Biochemist: The target is the Escherichia coli regulatory protein AriR: MLEDTTIHNAITDKALSSYFRSSGNLLEEESAVLGQAVTNLMLSGDNVNNKNIILSLIHSLETTNDILKADVIRKTLEIVLRYTADDM

The starting antibody Fv, numbered sequentially along each chain, is: VH: EVQLVQSGAEVKKPGSSVKVSCKASGGTSGRILMSWVRQAPGQGLEWMGVIIPRYGIIDYAQKFQGRVTITADESTSTAYMELSSLRSEDTAVYYCAREGGPGQQGALAYWGQGTLVTVSS VL: NFMLTQPHSVSESPGKTVTISCTRSSGSIGSFDVQWYQQRPGSAPTTVIYRNSNRASGVPDRFSGSIDSSSNSASLTISGLKTEDEADYYCQSDANKLLHTVFGGGTKLTVL

Predicted starting complex, target first:
């Protein structure tokens, strides 16, 4: 797992990154799921943009057998889908 | 081999709606994106929106927000685009397009034949 | 959102090289993959380049794609121009808003 600072610096959508960082412990599990998705994208050499994060989360959702993990992944996906980034 | 077959051409009056279908051969997965793109006569390509059929995840171009509805029926491998409150400037060829699988991510690799929608007063 | 700006038209002689630019108005070109499409009259577009520089299946190696962070742009380069290359060319790239994507305005390539 990459360090939190490295993960958030890699995320193109700064509003999304800021939301997760500002949540403290309220979104602890969702932040871990997001962190893993970002790590997977970085290791694959893919851009860490919202589309690729969404697709990574869907892949994780399709491959997990654990109902509790699936619920956290689904909540993480909903957060990502809800947040709109400014297009600079 | 993936093929996208669209419904036939339509002639519509201003203020009405049109619903174009796009049937895919080759099935869908949770990661398959189906986009709708239009092209007015003599004009460029204009993205309208996208759906991931398995999860019903949908995104619309801002220009069409409120007028376009994209849906899919996974059981028939068919996507739909409905455009309401039609105006003459909506006259265009409407394409469905699907992203390629692994190794061609991001590209609209498969295109339907296009559906001409003519809006005339 | 953002815009992708292409020259309206370009022309060049057979055998020569042409470059079509695609400039992104906001956000880094390097953060979102660029695709290139070829469209002949009366036909649906076909993919030429995906993920900045990869040729689609069946596309000749005289087609190449690149990006340039300093100008925030992508380029499609066609060397050894043939008359069959005469077509409209579109770039496409994603926004960082959900699954949003944008096409460039298109470039008409004429081979004289």
């Amino acid at each position: 797992m990459l360090e939190d600072t490295t993960i958030h610096n890699a995320i193109t959508d700064k509003a999304l990154s800021s939301y997760f960082r500002s949540s403290g412990n309220l979104l602890e599990e969702e932040s871990a799921v997001l962190g893993q998705a970002v790590t997977n994208l970085m290791l694959s050499g893919d851009n860490v943009n919202n589309k690729n994060i969404i697709l990574s989360l869907i892949h994780s959702l399709e491959t997990t057998n654990d109902i509790l993990k699936a619920d956290v992944i689904r909540k993480t996906l909903e957060i990502v889908l809800r947040y709109t980034a400014d297009d600079m | 081999e993936v093929q996208l077959v669209q419904s036939g051409a339509e002639v519509k009056k201003p203020g009405s709606s049109v619903k174009v279908s796009c049937k895919a051969s080759g099935g869908t997965s949770g990661r398959i994106l189906m986009s709708w793109v239009r092209q007015a006569p003599g004009q460029g390509l204009e993205w309208m929106g996208v759906i991931i059929p398995r999860y019903g995840i949908i995104d619309y171009a801002q220009k069409f927000q409120g007028r376009v509805t994209i849906t899919a029926d996974e059981s028939t491998s068919t996507a739909y685009m409905e455009l309401s409150s039609l105006r003459s400037e909506d006259t265009a060829v409407y394409y469905c397009a699907r992203e390629g699988g692994p190794g061609q991510q991001g590209a609209l690799a498969y295109w339907g034949q296009g559906t001409l929608v003519t809006v005339s007063s | 959102n953002f815009m992708l700006t292409q020259p309206h038209s370009v022309s060049e002689s057979p055998g020569k090289t042409v470059t079509i630019s695609c400039t992104r108005s906001s956000g880094s070109i390097g953060s979102f993959d660029v695709q290139w499409y070829q469209q002949r009259p009366g036909s649906a577009p076909t993919t030429v380049i995906y993920r900045n520089s990869n040729r689609a299946s069946g596309v000749p190696d005289r087609f190449s794609g690149s990006i340039d962070s300093s100008s925030n742009s992508a380029s499609l380069t066609i060397s050894g121009l043939k008359t069959e290359d005469e077509a409209d060319y579109y770039c496409q790239s994603d926004a960082n808003k959900l699954l949003h994507t944008v096409f460039g305005g298109g470039t008409k390539l004429t081979v004289l």

Structural biologist: All structures and binding effects here are computed, not measured, and may be mistaken.

Biochemist: With H: and L: marking the antibody chains and target residues unprefixed, what does L:Ala95Asp/L:Leu98Gly do?

Structural biologist: In CDR-L3, L:Ala95 has no stable contact, while L:Leu98 rests against Leu81. Predicted affinity is about unchanged, so the start remains the current lead. Glycine gives up Leu81, but L:Lys97 reaches Met88, perhaps compensating.

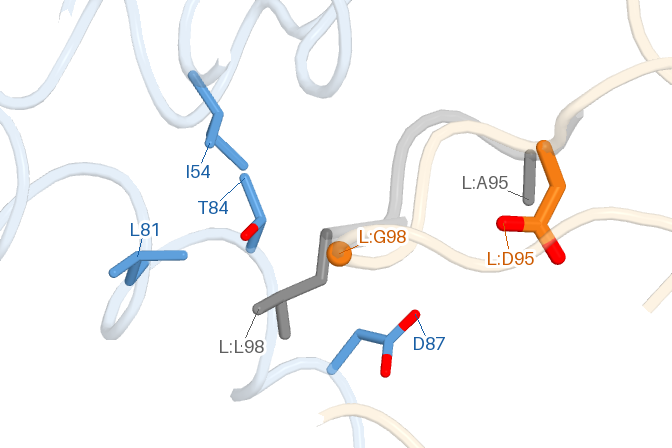
L:Ala95Asp/L:Leu98Gly near Ile54, Leu81, Thr84 and Asp87, with old side chains gray, new ones orange and target residues blue. Each close-up shows one of several predicted models, with close polar atoms joined by dashes; the text follows the consensus of the predictions, so the two can differ.

Biochemist: And H:Ile52Phe/L:Ser31Tyr/L:Asp33Thr/L:Asn96Val?

Structural biologist: H:Ile52 grazes Leu55 and Ile58; the light-chain residues hydrogen-bond to Asn49, Asn47 and Asn50, respectively. The predicted loss is large. No reliable pose emerges, possibly because several polar partners change together.

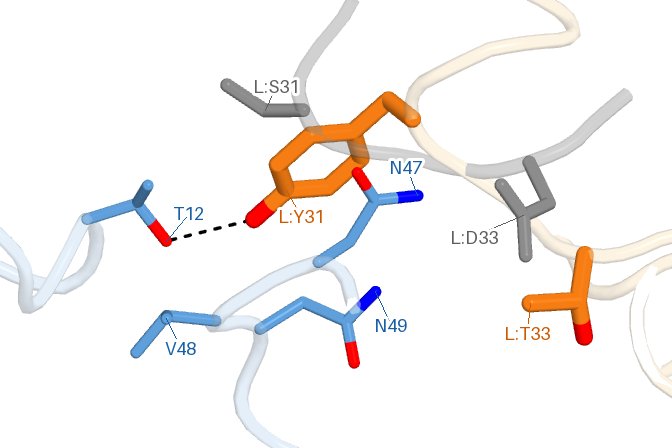
L:Ser31Tyr/L:Asp33Thr near Asn47 and Asn49.

Biochemist: What about L:Ser31Gly/L:Leu98Tyr?

Structural biologist: The serine's backbone bonds to Asn49, and the leucine touches Leu81. The calculation disfavors this mutant. Glycine keeps that bond and tyrosine adds Thr84 and Ala85, but L:Asn96 loses contacts with Asn50, which may outweigh the additions.

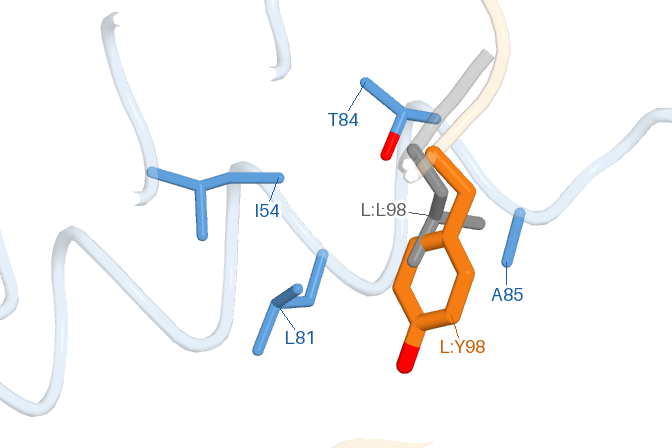
L:Leu98Tyr near Leu81, Thr84 and Ala85.

Biochemist: And L:Asp94His/L:Leu98Tyr?

Structural biologist: L:Asp94 forms a salt bridge with Lys51, and L:Leu98 meets Leu81. Predicted affinity is much lower. The pose is uncertain; removing a charge partner of Lys51 may contribute.

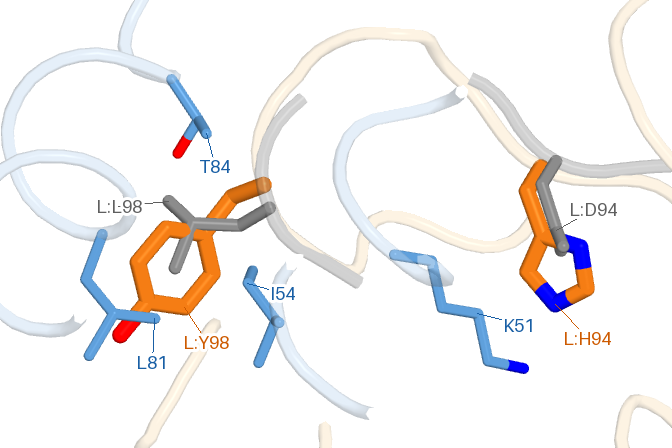
L:Asp94His/L:Leu98Tyr near Lys51 and Leu81.

Biochemist: How does L:Arg51His/L:Ala95Asn fare?

Structural biologist: L:Arg51 in CDR-L2 pairs with Asp46; L:Ala95 has no regular partner. By the model, this mutant is far less likely to bind. It has no dependable pose, and the shorter, mostly neutral histidine probably cannot maintain the salt bridge.

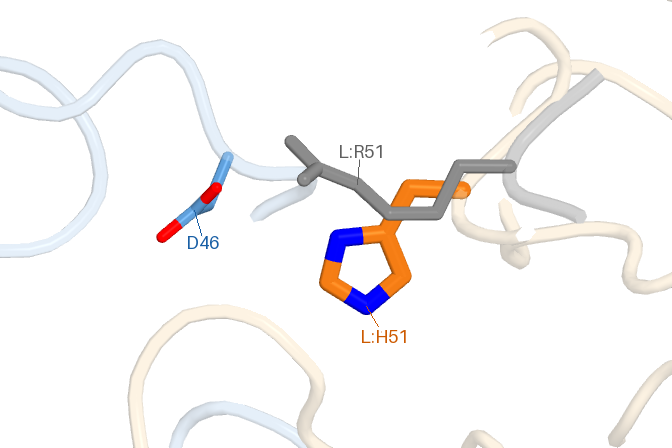
L:Arg51His near Asp46.

Biochemist: What about H:Gly106Asn/L:Ser31Gly/L:Asp94His/L:Leu98Tyr?

Structural biologist: H:Gly106 in CDR-H3 only brushes Lys51; the others contact Asn49, Lys51 and Leu81, respectively. This is a predicted gain, and all four substitutions enter the current lead.

H:Asn106 hydrogen-bonds to Lys51 and Asn52. L:Gly31 keeps its backbone bond, and L:His94 lies against Lys51 without a salt bridge. L:Tyr98 covers Leu81, Thr84 and Ala85, with a backbone bond to Thr84. The light-chain substitutions all appear in disfavored mutants, so the asparagine's amide may tip the balance, though it is not tested alone.

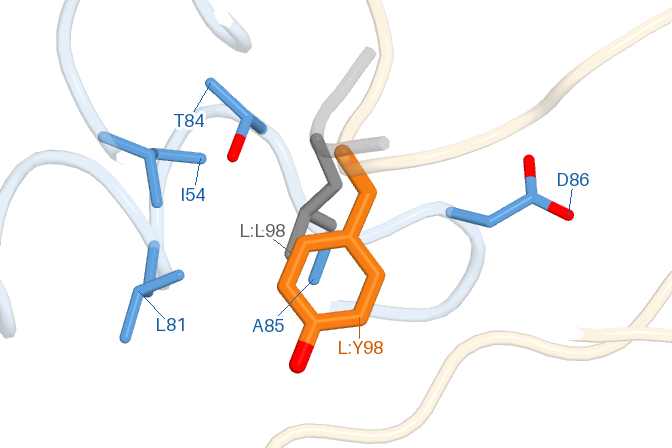
L:Leu98Tyr near Leu81, Thr84, Ala85 and Asp86.

Biochemist: From there, what does H:Tyr55Lys/H:Gln105Ala/L:Phe32His/L:His100Asp do?

Structural biologist: H:Tyr55 in CDR-H2 lies on helical Ile58, Leu61 and Glu62, hydrogen-bonding to the last. H:Gln105 touches Leu55, L:Phe32 touches Asn49, and L:His100 has no lasting contact. The calculation strongly disfavors the set. No pose is trustworthy, perhaps partly because lysine replaces an aromatic ring over a hydrophobic patch.

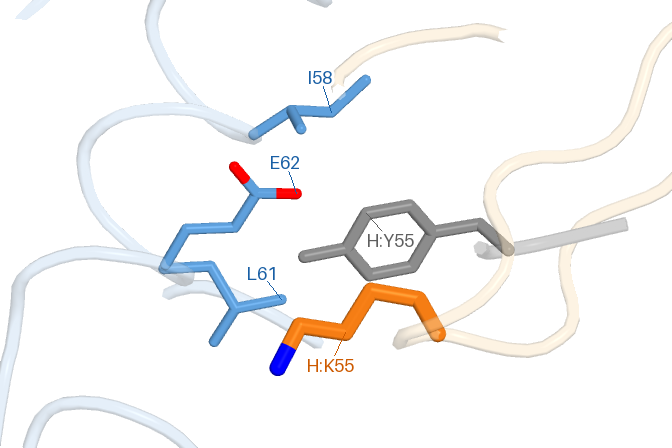
H:Tyr55Lys near Ile58, Leu61 and Glu62.

Biochemist: And L:Ala56Pro/L:Lys97Thr?

Structural biologist: L:Ala56 has no stable contact, and L:Lys97 skims Thr84 and Asp86. Predicted affinity falls sharply. Threonine meets Met88, while H:Gln105 leaves Leu55 and L:Asn96 loses a bond to Asn50. The loops may shift, but the contacts hardly explain so large an effect.

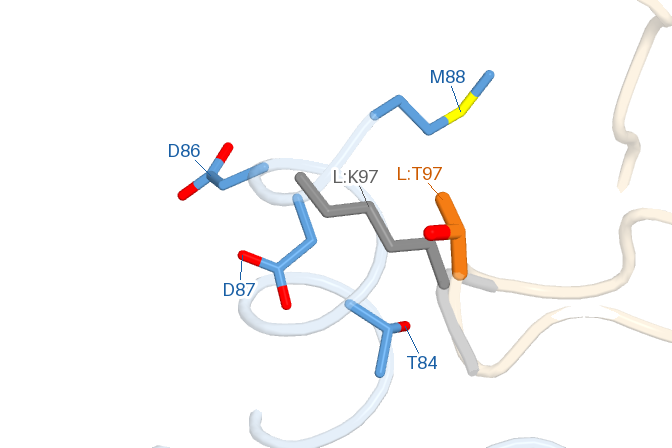
L:Lys97Thr near Thr84, Asp86 and Met88.

Biochemist: What happens with H:Asn106Trp/L:Phe32Ser?

Structural biologist: The asparagine bonds to Lys51 and Asn52, and the phenylalanine leans on Asn49. A large predicted loss follows. The antibody docks differently, with tryptophan against Leu77, Glu78 and Leu81, suggesting that the original polar site may not accommodate its bulk.

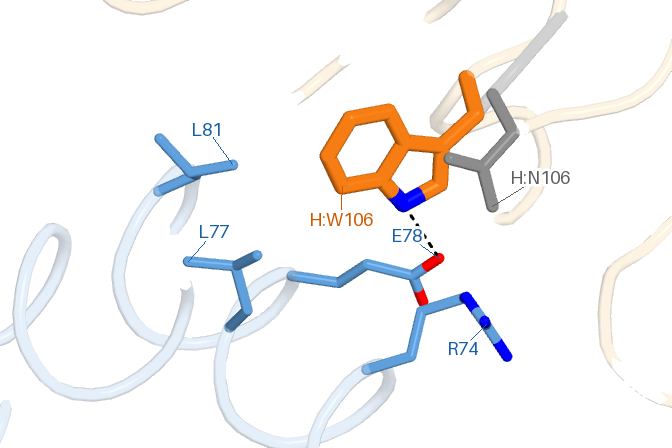
H:Asn106Trp near Leu77, Glu78 and Leu81, with the old binder overlaid on the new pose.

Biochemist: And H:Arg31Trp/L:Phe32Leu?

Structural biologist: H:Arg31 in CDR-H1 contacts Ile58 and Glu62; L:Phe32 contacts Asn49. The model makes binding much less likely. Tryptophan adds Leu55, but leucine only grazes the target and H:Asn106 loses its Lys51 bond. Those losses may outweigh the extra packing.

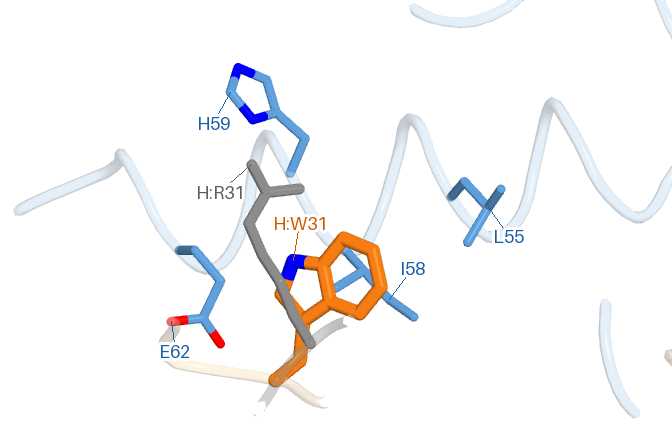
H:Arg31Trp near Leu55, Ile58 and Glu62.

Biochemist: What about H:Pro102Leu/H:Asn106Gly?

Structural biologist: H:Pro102 has no regular partner, whereas H:Asn106 holds Lys51 and Asn52. Predicted affinity is far lower. The pose changes, placing leucine against Ile79 and Arg82. Losing the amide's bonds and the proline's rigidity could both unsettle CDR-H3.

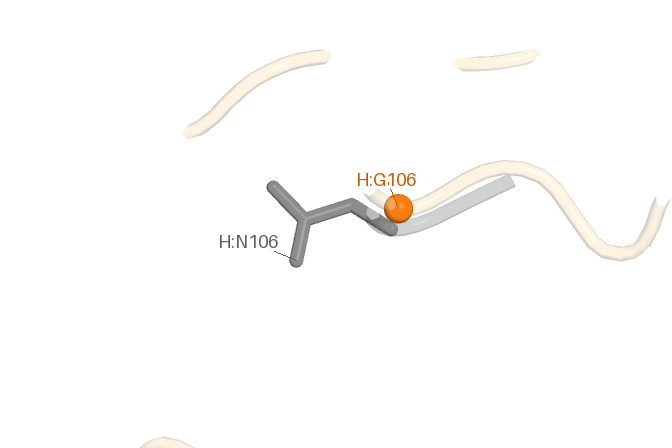
H:Asn106Gly, with the old binder overlaid on the new pose and no target residue close enough to draw.

Biochemist: And L:His94Tyr/L:Lys97Ser?

Structural biologist: L:His94 sits against Lys51, and L:Lys97 brushes Thr84 and Asp86. The pair is heavily disfavored by the calculation. Without a reliable pose, crowding of Lys51 by tyrosine is only a guess.

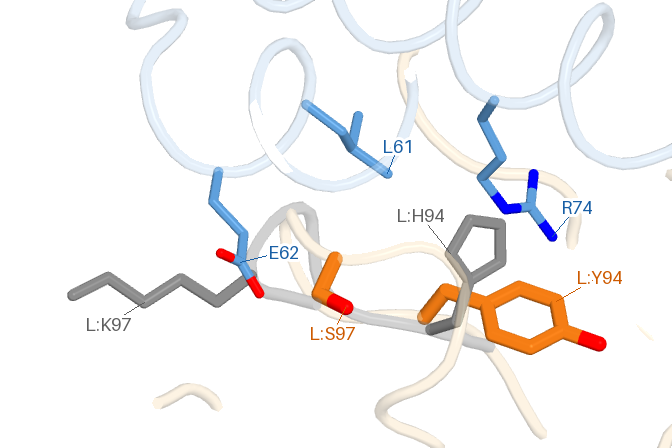
L:His94Tyr/L:Lys97Ser near Leu61, Glu62 and Arg74, with the old binder overlaid on the new pose.

Biochemist: How does H:Leu33Pro/H:Ala109Ile fare?

Structural biologist: H:Leu33 in CDR-H1 now only skims Lys51 and Leu55; H:Ala109 in CDR-H3 has no stable contact. Predicted affinity is higher, making this the current lead. Proline settles against Leu55 and H:Gln105 bonds to Asp46, although L:Asn96 loses a bond to Asn50. The compact ring may fit the helix better, or isoleucine, also without a target partner, may support CDR-H3.

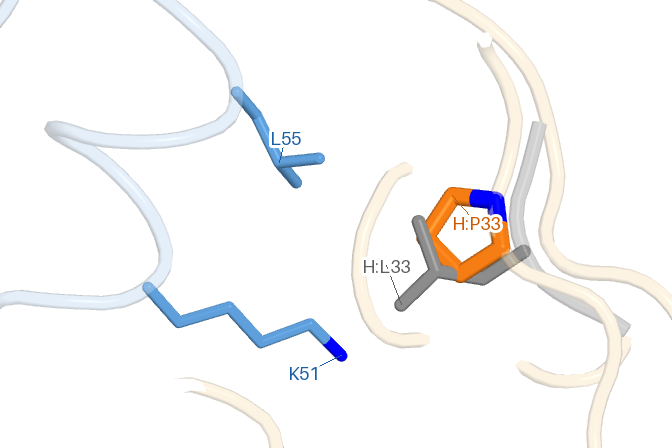
H:Leu33Pro near Lys51 and Leu55.

Biochemist: What about L:Gly31Ile/L:Asn96Tyr?

Structural biologist: The glycine's backbone bonds to Asn47 and Asn49, while L:Asn96 bonds to Asp13, Asn50 and Asp87. There is a large predicted loss. No convincing pose appears; bulky side chains may crowd these close polar contacts.

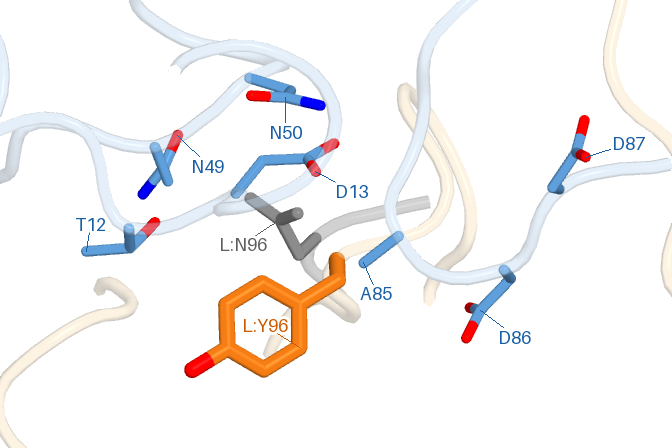
L:Asn96Tyr near Asp13, Asn50 and Asp87.

Biochemist: And L:Ala95Asp/L:Tyr98Phe?

Structural biologist: L:Ala95 grazes Asp87, and L:Tyr98 contacts Ile54, Leu81 and Thr84. Binding is less likely, by the model. Phenylalanine retains Leu81 but not Ile54, and aspartate finds no partner. Either the missing hydroxyl or repulsion from Asp87 could matter.

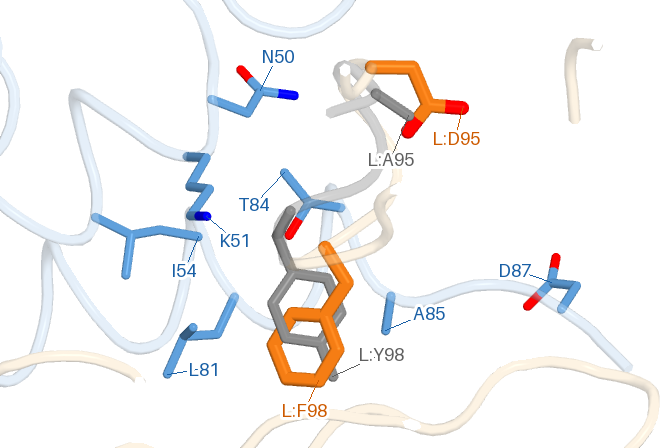
L:Ala95Asp/L:Tyr98Phe near Ile54, Leu81, Thr84 and Asp87.

Biochemist: What does H:Asn106Glu/L:Leu99Gln do?

Structural biologist: Both original residues touch Lys51, and the asparagine hydrogen-bonds to it and Asn52. Predicted affinity drops steeply. Glutamate keeps the Asn52 bond but forms no salt bridge with Lys51, which bonds to glutamine instead. Burying extra polar groups may cost more than these bonds repay.

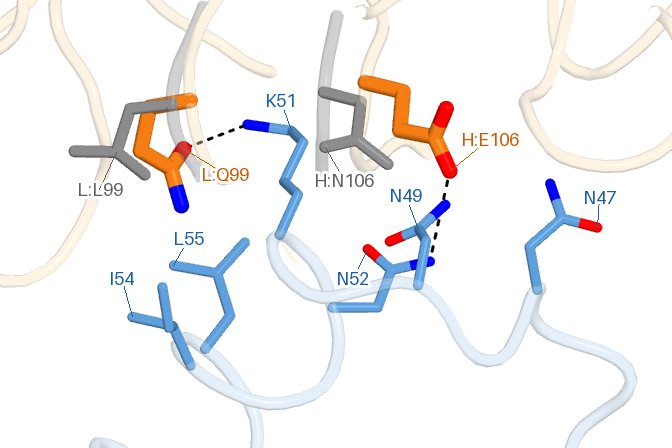
H:Asn106Glu/L:Leu99Gln near Lys51 and Asn52.

Biochemist: And L:Asp33Leu/L:Lys97Arg?

Structural biologist: L:Asp33 in CDR-L1 hydrogen-bonds to Asn47; L:Lys97 lightly touches Thr84 and Ala85. The calculation strongly disfavors this mutant. In an altered pose, leucine has no partner and arginine just reaches Glu62. The Asn47 bond may help orient the antibody.

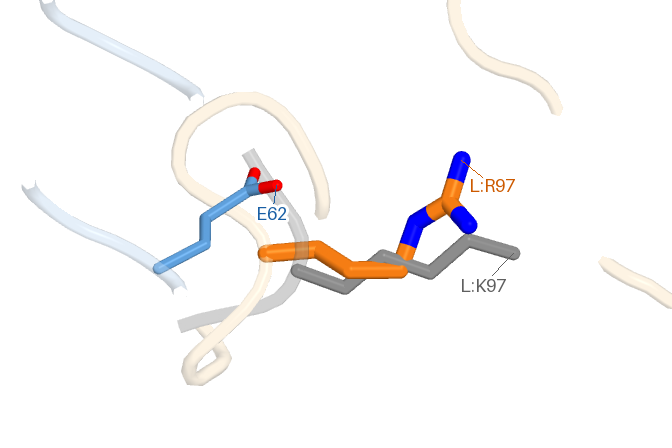
L:Lys97Arg near Glu62, with the old binder overlaid on the new pose.

Biochemist: What about H:Arg31His/L:Asn96Asp?

Structural biologist: H:Arg31 contacts Ile58 and Glu62, and L:Asn96 bonds to Asp13, Asn50 and Asp87. A slight predicted gain makes this the current lead. Histidine keeps only Glu62 and aspartate merely brushes Asn50, so these contacts do not explain the improvement.

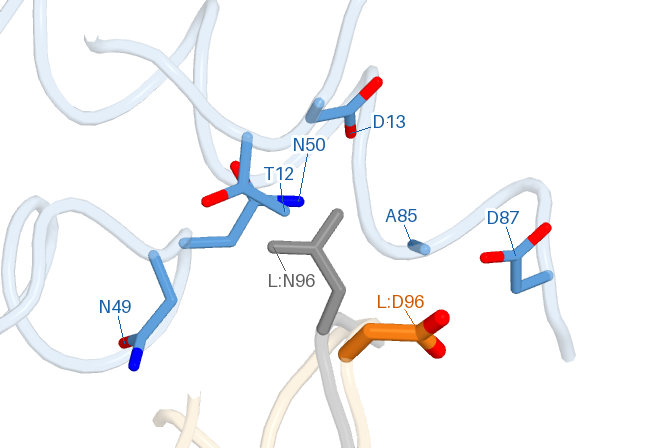
L:Asn96Asp near Asp13, Asn50 and Asp87.

Biochemist: Which design ranks highest overall?

Structural biologist: That one, with far higher predicted affinity than the start and a confidently modelled interface. It carries H:Arg31His/H:Leu33Pro/H:Gly106Asn/H:Ala109Ile and L:Ser31Gly/L:Asp94His/L:Asn96Asp/L:Leu98Tyr: VH: EVQLVQSGAEVKKPGSSVKVSCKASGGTSGHIPMSWVRQAPGQGLEWMGVIIPRYGIIDYAQKFQGRVTITADESTSTAYMELSSLRSEDTAVYYCAREGGPGQQNALIYWGQGTLVTVSS VL: NFMLTQPHSVSESPGKTVTISCTRSSGSIGGFDVQWYQQRPGSAPTTVIYRNSNRASGVPDRFSGSIDSSSNSASLTISGLKTEDEADYYCQSHADKYLHTVFGGGTKLTVL

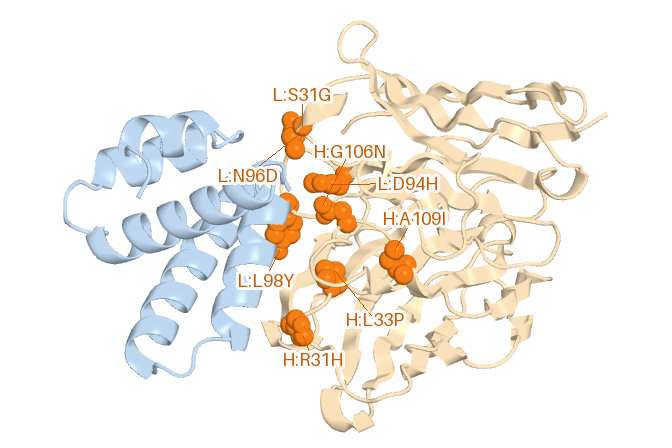
The final complex, with the target pale blue, the binder pale orange and side chains differing from the start as orange spheres.

Biochemist: What does AriR want from a binder?

Structural biologist: The predictions favor surrounding Lys51 with a carboxylate at H:Glu99, a small amide at H:Asn106, and packing from L:His94 and L:Leu99. For the adjacent target loop, they favor polar partners: positive L:Arg51 for Asp46, L:Asp33 for Asn47, and the L:Gly31 backbone for Asn47 and Asn49, with aromatic L:Phe32 alongside. On the helices they favor rings and hydrophobic side chains: H:Pro33 on Leu55, H:Ile52 and H:Tyr55 on Ile58, and H:Ile57 and L:Tyr98 on Leu81.

Because the substitutions come in groups, individual effects remain uncertain. Still, the predictions argue against bulk at L:31, replacing H:Asn106, stripping the rings from H:Tyr55 or L:Phe32, and removing the polar partners of Asp46 and Asn47.